# Reshaping a minibinder against adenosylmethionine decarboxylase

The starting design is a 64-residue minibinder that lays its first strand alongside a strand of its target, adenosylmethionine decarboxylase from Thermodesulfobacteriota. All structures here are predicted, and every outcome is inferred from them rather than measured.

Target sequence: MAVMAPVCQVEKLPTQEAHTAPSCYISTHLLIEMWHSPFHLLADAGKVELALEYAGGKDKGGEVVSYQFNPYGVSAKATFPESHIFIHTWPENGYAAIDVFASDEKEAYQVFERLKEAFQPQYVHALEMKRGQLVELEET

Starting binder: MVIVTLYPKGDKIMVEVRVYDDNDGDDDDLEDYDIFEAEDYEEALEIARKIFREYFRRFFRKFR

Co-folded model of the target and the binder:
């Protein structure tokens, strides 16, 4: 396996309009809101734990811990070698607040996609923080 | 789906907004794209909050 920093030198614009220092970042952090998920997917800690295991890749050596609120609702976290997921649910509103951190942007968005599959929200938004900038964007 | 990306550039914080017509986030489904400059993270987060509130209101209207 190769453990390498991201390579930022590759994607030049195909046009001859000059320019372009490429920009990339070491890690990606997503703060996600999911609205109108089915109640039964958010209410039970066991189901939420299974969803986090699916999203992060259970066999990657991850660890999931959760807390079941009474009468329903869940706070949980899943930690994997290259990512983590933190979630808090309000099943009565069909709402989940979710953090995804990954050292690889592709991994972060793959986790995000699996979470959308698991929780079946009707509306999603995300705040993305790019971190660890390797090359600044250059402007004249 | 709405994704707002914050990243520093020089002494500003850039606010990149991508709006998709569904939750899949495929680049072919991109409905709208904007970039704003903010002086700091407080302003950047306020811009993001207004954008999220606007699109949440549009969703709520369609859902009803």
């Amino acid at each position: 396996m190769a453990v390498m920093a991201p390579v930022c030198q590759v994607e030049k614009l195909p046009t001859q309009e000059a320019h372009t220092a490429p920009s990339c970042y070491i890690s990606t952090h997503l703060l996600i809101e999911m609205w109108h998920s089915p109640f039964h997917l958010l209410a039970d800690a066991g189901k939420v734990e299974l969803a986090l295991e699916y999203a992060g890749g259970k066999d990657k050596g991850g660890e999931v811990v959760s807390y079941q609120f009474n009468p329903y609702g869940v706070s949980a976290k899943a930690t994997f070698p290259e990512s983590h997921i933190f979630i808090h649910t309000w099943p009565e509103n069909g709402y989940a607040a979710i953090d995804v951190f990954a050292s690889d942007e592709k991994e972060a968005y793959q986790v995000f996609e699996r979470l959308k599959e698991a929780f079946q929200p009707q509306y999603v938004h995300a705040l993305e923080m790019k971190r660890g900038q390797l090359v600044e964007l250059e402007e004249t | 789906m709405v994704i707002v990306t914050l990243y520093p550039k020089g002494d500003k914080i850039m606010v990149e907004v991508r709006v998709y017509d569904d939750n899949d986030g495929d680049d072919d489904d991109l409905e709208d794209y904007d970039i704003f400059e903010a002086e700091d993270y407080e302003e950047a987060l306020e811009i993001a909050r207004k954008i999220f509130r606007e699109y949440f209101r549009r969703f709520f209207r369609k859902f009803r």

The binder's Val2, Val4 and Leu6 form a ladder of backbone hydrogen bonds with target Val124, Ala126, Glu128 and Lys130. Binder Arg18 reaches from the second strand to target Tyr109 and Glu128. Along the binder's helix, Tyr41, Phe52, Phe56, Phe59 and Phe63 cover a target surface running from Met129 to Trp35 and His36. Each mutant is made from the running best, and its swaps carry forward only if it improves on that design.

## Leu6 to Met, Arg18 to Pro, Phe63 to Ala

The modelled interface deteriorates sharply, and the binder has no reliable placement. Proline cannot reproduce Arg18's salt bridge to target Glu128, and it lacks the backbone NH that strands use for pairing. That is a plausible cause, though either companion swap could contribute.

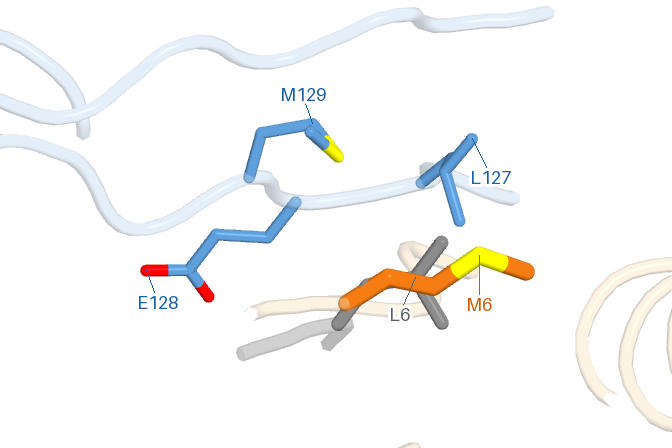
Leu6 to Met overlaid on the earlier pose, with the old side chain gray, the new one orange, and target Leu127, Glu128 and Met129 blue. These views use one predicted model apiece and draw its polar contacts as dashes; only those that persist from model to model count as bonds in the text.

## Lys9 to Arg, Phe52 to Val, Phe63 to His

Again the deterioration is large, leaving the pose uncertain. Lys9 has no lasting target contact, whereas Phe52 rests on target His125, Ala126 and Leu127, and Phe63 on His36 and Gln122. Valine branches close to the backbone and suits helices poorly, which may matter here.

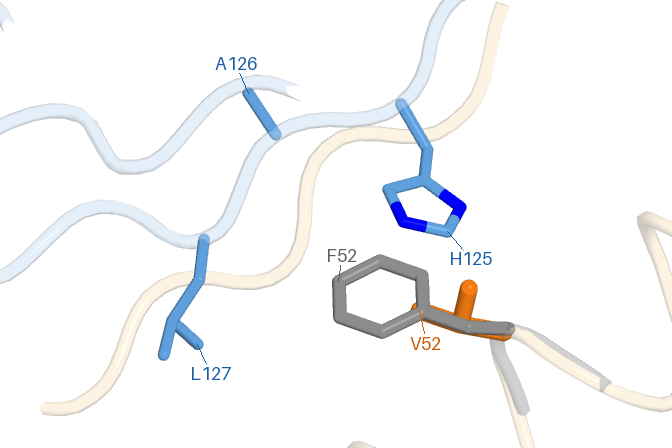
Phe52 to Val overlaid on the earlier pose, beside target His125, Ala126 and Leu127.

## Tyr7 to Arg, Pro8 to Ile, Lys9 to Leu

With these first-strand swaps, the modelled interface deteriorates. Tyr7 lies against target Tyr25 and Lys130, but arginine only grazes Tyr25. Although Ile8 settles against target Gln133, the binder shifts and Leu6 loses its backbone bond to target Lys130, suggesting a loosened strand end.

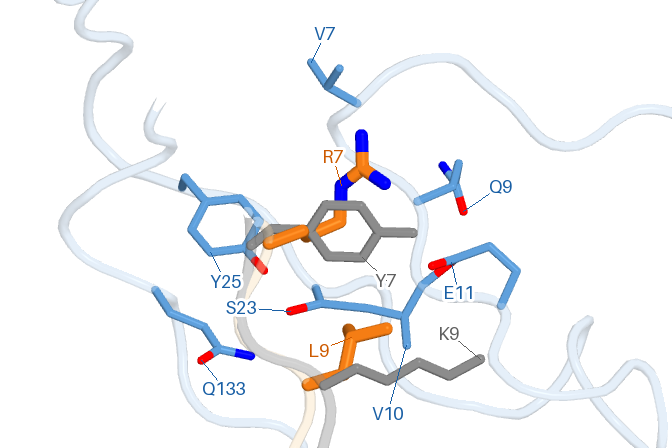
Tyr7 to Arg and Lys9 to Leu near target Glu11, Tyr25 and Gln133, with the old binder overlaid on the new pose.

## Thr5 to Ser, Leu6 to Gly, Phe59 to Ile

This mutant fares far worse, with no dependable docking. Glycine removes the side chain that meets target Leu127 and Met129 and probably makes the pairing strand floppier. The other swaps also trim contacting side chains, so the blame cannot be separated.

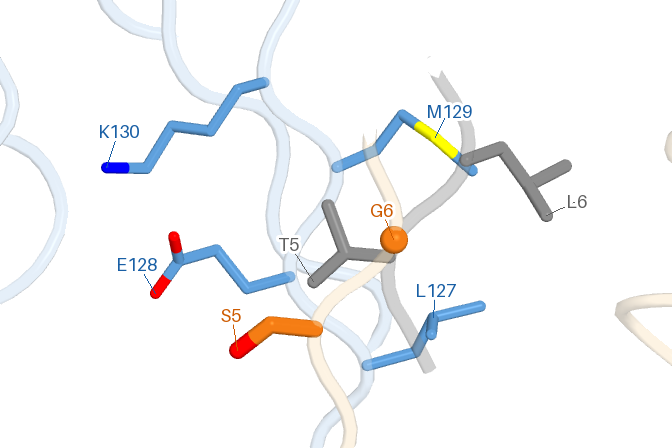
Leu6 to Gly and Thr5 to Ser beside target Leu127 through Lys130.

## Tyr41 to Phe, Phe59 to Ile

The modelled interface deteriorates severely, and no clear pose emerges. Tyr41, which touches target Met129, loses only a hydroxyl, while Phe59 loses the ring lying against target His36, Gln122 and Tyr123. The latter seems the likelier cause.

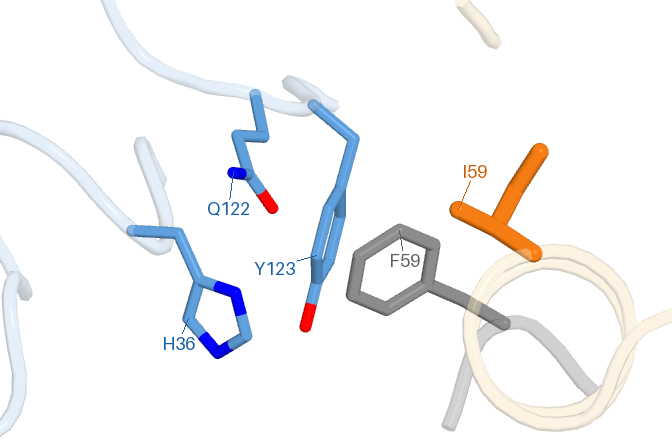
Phe59 to Ile beside target His36, Gln122 and Tyr123.

## Val2 to Tyr, Val4 to Phe, Phe52 to Met

A large deterioration follows, with the binder's position unresolved. Both valines belong to the backbone ladder, and Val4 also contacts target Leu127. Bulky rings may crowd that seam, although the helix swap confounds this reading.

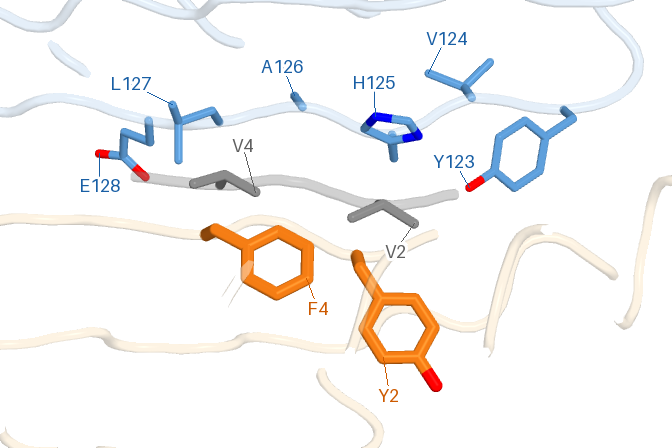
Val4 to Phe and Val2 to Tyr along target Tyr123 through Glu128.

## Tyr55 to Glu, Phe59 to Asp

The modelled interface deteriorates with these two helix acids. Asp59 keeps contact with target Tyr123 but gives up His36 and Gln122, while position 55 stays marginal. A short carboxylate is probably a poor substitute for a broad ring here.

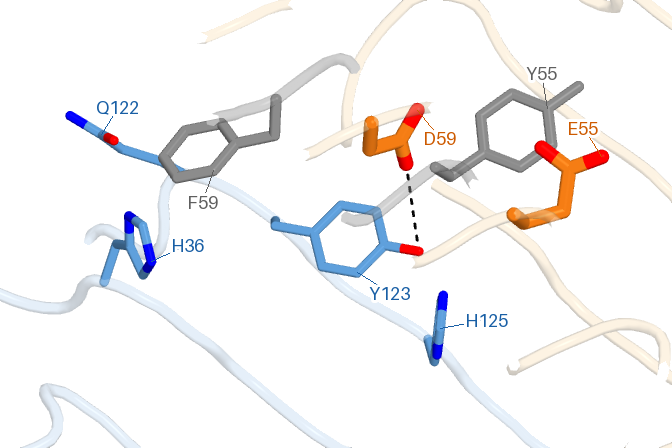
Phe59 to Asp and Tyr55 to Glu near target His36, Gln122, Tyr123 and His125.

## Val2 to Leu, Leu6 to Ile

Conservative as these swaps look, the modelled interface deteriorates greatly and yields no trustworthy pose. Both positions pair with the target strand through their backbones. Side-chain shape may govern that pairing, but the contacts do not show how.

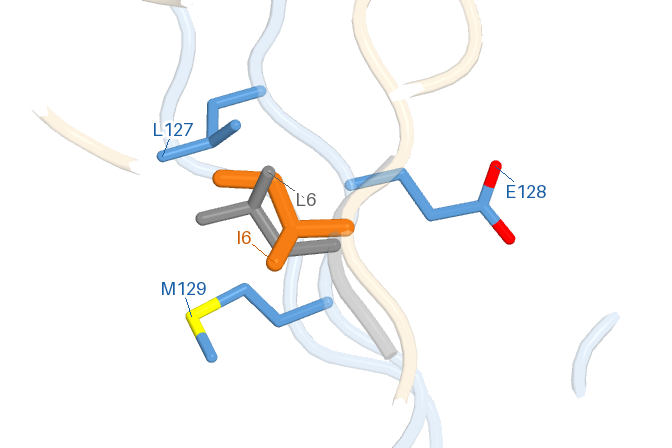
Leu6 to Ile beside target Leu127, Glu128 and Met129.

## Thr5 to Phe, Tyr7 to Trp

The result is far worse, and the binder cannot be placed with confidence. Phenylalanine lacks the hydroxyl available to Thr5 for hydrogen bonding to target Glu128. Tryptophan may also fit poorly where Tyr7 meets target Tyr25 and Lys130.

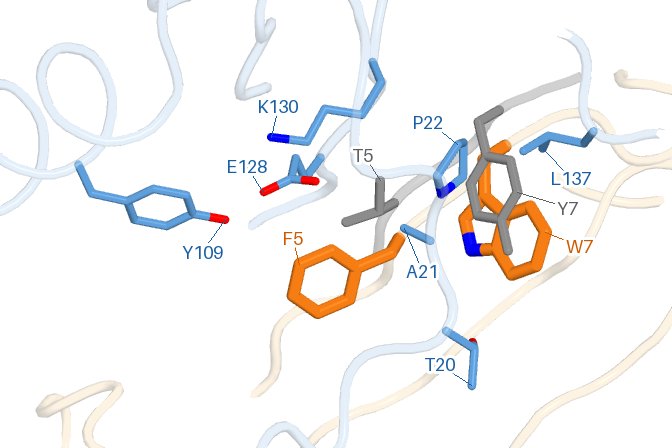
Tyr7 to Trp and Thr5 to Phe near target Tyr109, Glu128 and Lys130.

## Ile3 to Phe, Phe59 to Asn

Here the modelled interface deteriorates steeply, without a settled pose. Ile3 only brushes target Tyr109, Phe112, Ala126 and Glu128, but light contact need not mean room for a ring. Asparagine meanwhile removes the aromatic surface at binder position 59, so either swap could be responsible.

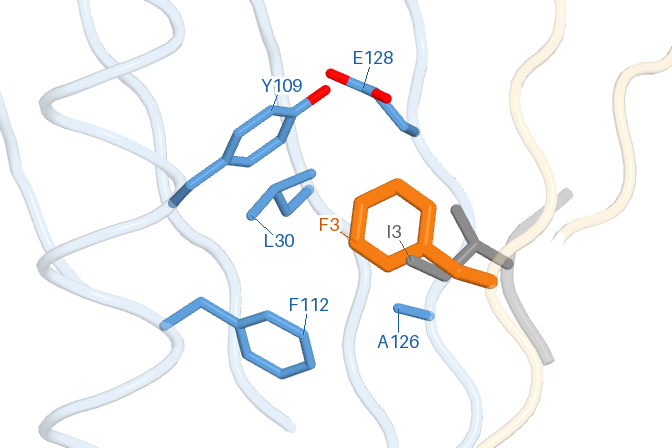
Ile3 to Phe among target Tyr109, Phe112, Ala126 and Glu128.

## Arg18 to Lys, Leu45 to Phe, Phe63 to Ile

The modelled interface deteriorates. Phe45 gains packing against target Leu127 and Met129, but Ile63 scarcely reaches target His36, and Lys18 loses both arginine links, to target Tyr109 and Glu128. Positive charge alone seems insufficient without arginine's reach and multiple hydrogen-bond donors.

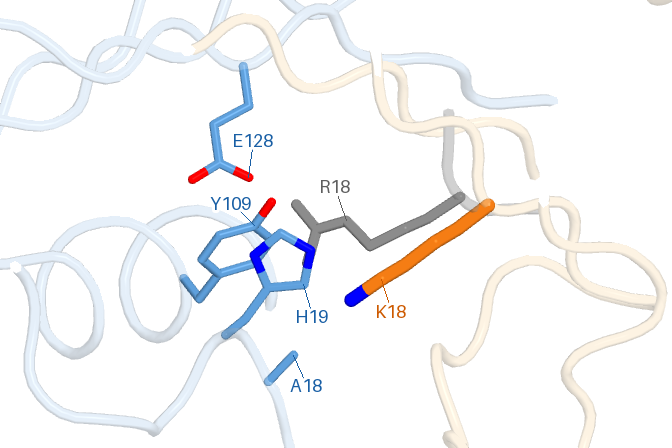
Arg18 to Lys near target Tyr109 and Glu128.

## Met1 to Leu, Ile3 to Leu, Arg18 to Trp

This combination brings a large deterioration. Leu1 preserves contact with target Phe112 and Val124, and Leu3 meets target Ala126. However, the pose shifts and Trp18 lies against target Glu11, again suggesting that arginine's polar links are hard to replace.

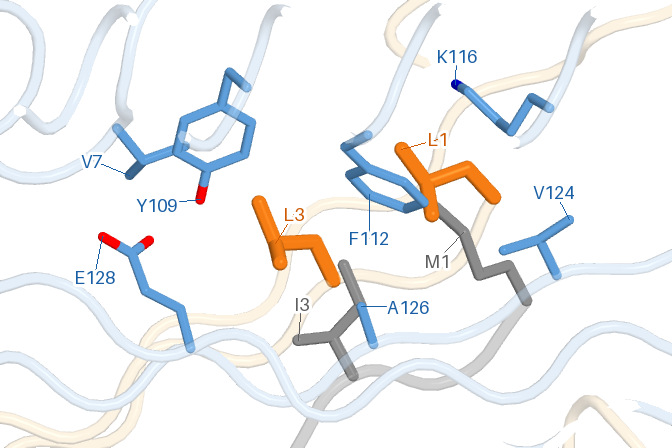
Met1 to Leu and Ile3 to Leu near target Phe112, Val124 and Ala126.

## Leu6 to Ile, Asp24 to His, Phe59 to Glu

The modelled interface deteriorates, so the starting design remains the running best. Ile6 keeps its packing but loses the backbone bond to target Lys130, and Glu59 holds only target Tyr123. His24 stays peripheral in its loop, and a new contact from binder Phe60 to Tyr123 apparently cannot compensate.

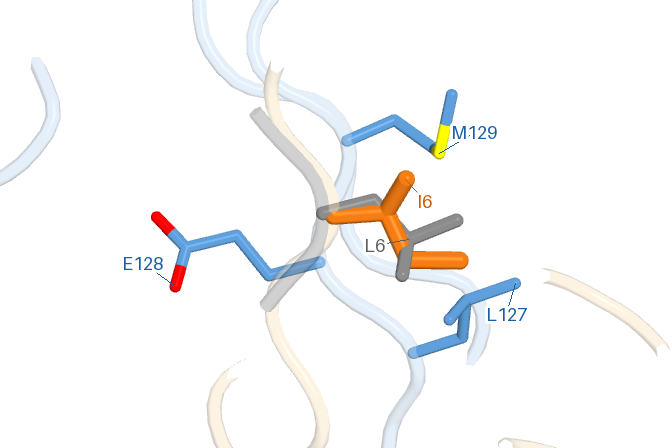
Leu6 to Ile beside target Leu127, Glu128 and Met129, with the old binder overlaid on the new pose.

## Asn23 to Leu, Phe59 to Trp

The modelled interface improves, making this mutant the running best. In the loop, Leu23 trades hydrogen bonds to the backbone of target Pro121 and Gln122 for packing against Pro121, while keeping its Val124 contact and backbone bond to Lys116. Trp59 retains all three of phenylalanine's partners and adds target Trp35. Both swaps plausibly bury more nonpolar surface, but neither is tested alone.

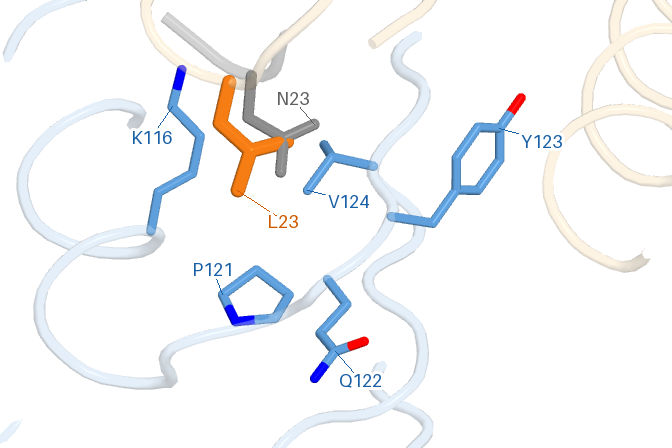
Asn23 to Leu near target Lys116, Pro121, Gln122 and Val124.

## Leu6 to Met, Arg18 to Glu

Against the new running best, the modelled interface deteriorates sharply. Met6 keeps target Leu127 but loses Met129, and Glu18 makes no lasting contact. Reversing the charge removes the salt bridge and may repel target Glu128.

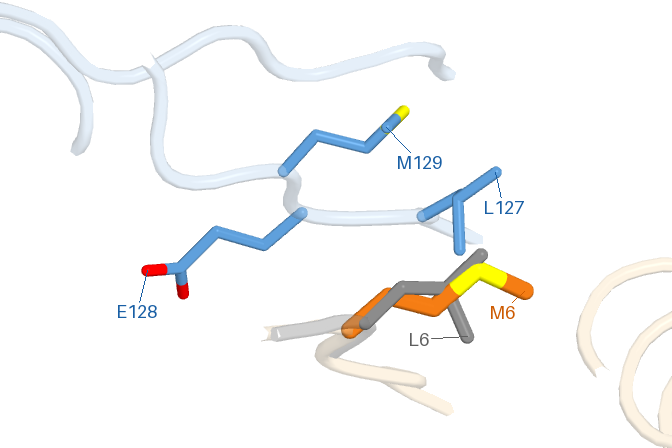
Leu6 to Met beside target Leu127, Glu128 and Met129.

## Val2 to Leu, Arg18 to Ser, Tyr41 to Gln

Another large deterioration leaves the docking uncertain. Serine is probably too short to reach target Tyr109 and Glu128, glutamine removes the ring beside target Met129, and leucine adds bulk to the ladder. Any of these could contribute.

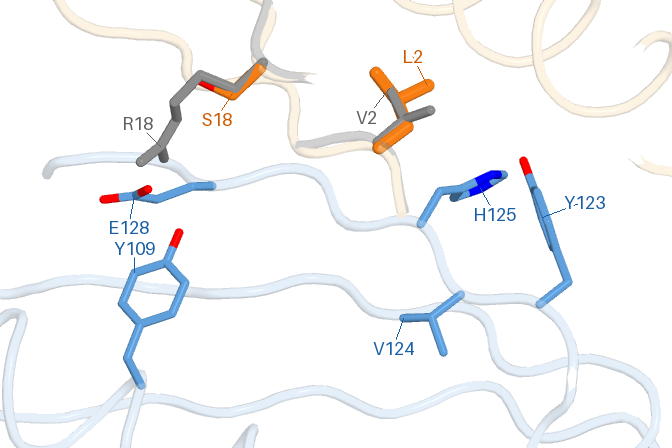
Val2 to Leu and Arg18 to Ser near target Tyr109, Val124 and Glu128.

## Ile35 to Leu, Phe56 to His, Phe63 to His

The modelled interface improves, and all three swaps carry forward. His56 preserves the packing against target Trp35 and Tyr123 and the backbone bond to Tyr123. Binder position 35, in the third strand, has no steady target contact before or after. His63 lets go of target His36 and Gln122, and binder Trp59 loses target Trp35, so the contacts do not explain the gain.

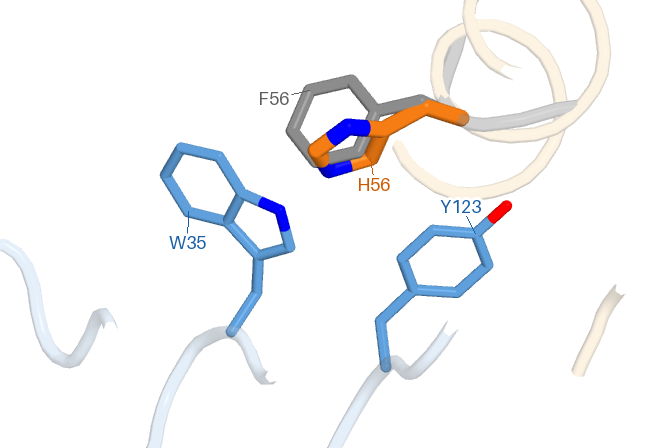
Phe56 to His beside target Trp35 and Tyr123, with the old binder overlaid on the new pose.

## Val2 to Ala, Asp28 to Glu, Phe52 to Leu

This mutant improves the modelled interface and becomes the running best. Ala2 keeps both backbone bonds, Leu52 retains only target His125, and loop residue 28 remains out of contact. Elsewhere, binder Thr5, Pro8 and Tyr55 gain packing against target Lys130, Gln133 and Tyr123, respectively. Smaller side chains at 2 and 52 may let the binder settle more snugly.

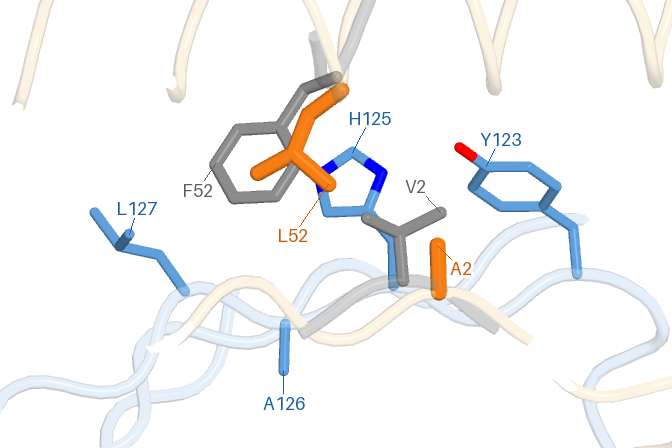
Phe52 to Leu and Val2 to Ala near target Tyr123, His125, Ala126 and Leu127.

## Lys9 to Glu, Tyr55 to Glu, Arg58 to Lys

The modelled interface deteriorates, and these swaps are dropped. Positions 9 and 58 have no steady target contact either way, but Glu55 merely skims target Tyr123, where tyrosine rests firmly. Binder Tyr7 and Phe60 also lose target Tyr25 and Trp35, respectively. The lost packing may outweigh relief of a like-charge approach between binder Asp24 and target Glu113.

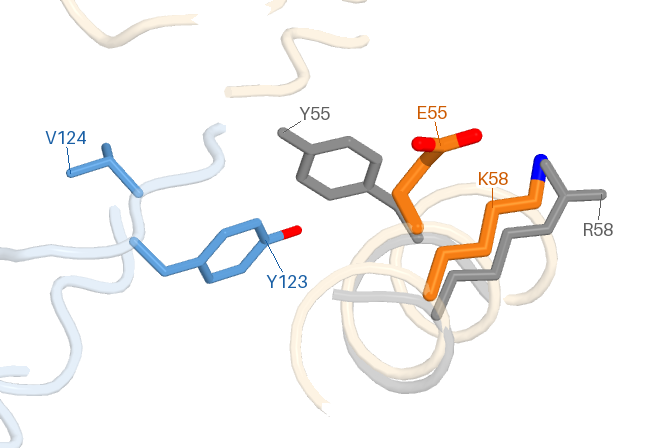
Tyr55 to Glu and Arg58 to Lys near target Tyr123 and Val124.

## What this target wants from a binder

The overall best design carries Val2 to Ala, Asn23 to Leu, Asp28 to Glu, Ile35 to Leu, Phe52 to Leu, Phe56 to His, Phe59 to Trp and Phe63 to His. Its interface is confidently predicted and far better than the starting one.

Final binder: MAIVTLYPKGDKIMVEVRVYDDLDGDDEDLEDYDLFEAEDYEEALEIARKILREYHRRWFRKHR

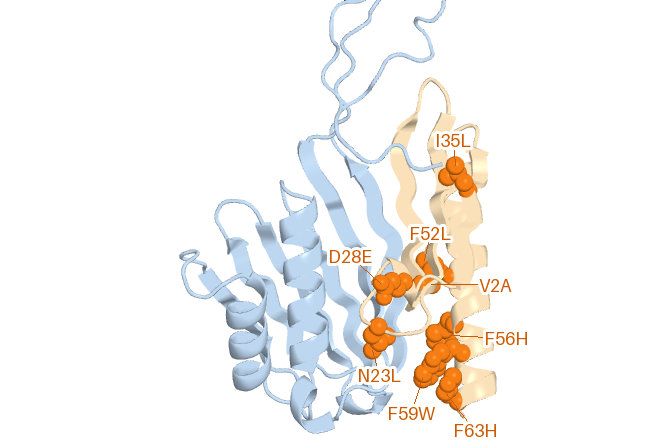
The final complex, with the target pale blue, the binder pale orange and the changed side chains as orange spheres.

The predictions favor an intact backbone ladder from binder positions 2, 4 and 6 to target Val124 through Lys130, with small alanine or valine at 2, valine at 4 and leucine at 6. They also favor binder Thr5 and Arg18 as polar partners for target Glu128, and binder Tyr7 against target Tyr25.

On the helix, the preferred designs present rings at 55, 56 and 59 to the target patch around Trp35, His36 and Tyr123. Leucine serves at 52 and at loop position 23, while contact from 63 appears dispensable.

The predictions argue against adding bulk at 2 or 4, replacing Arg18, putting acids at 55 or 59, or removing the ring at 59. Because every mutant combines swaps, these single-position preferences remain inferences.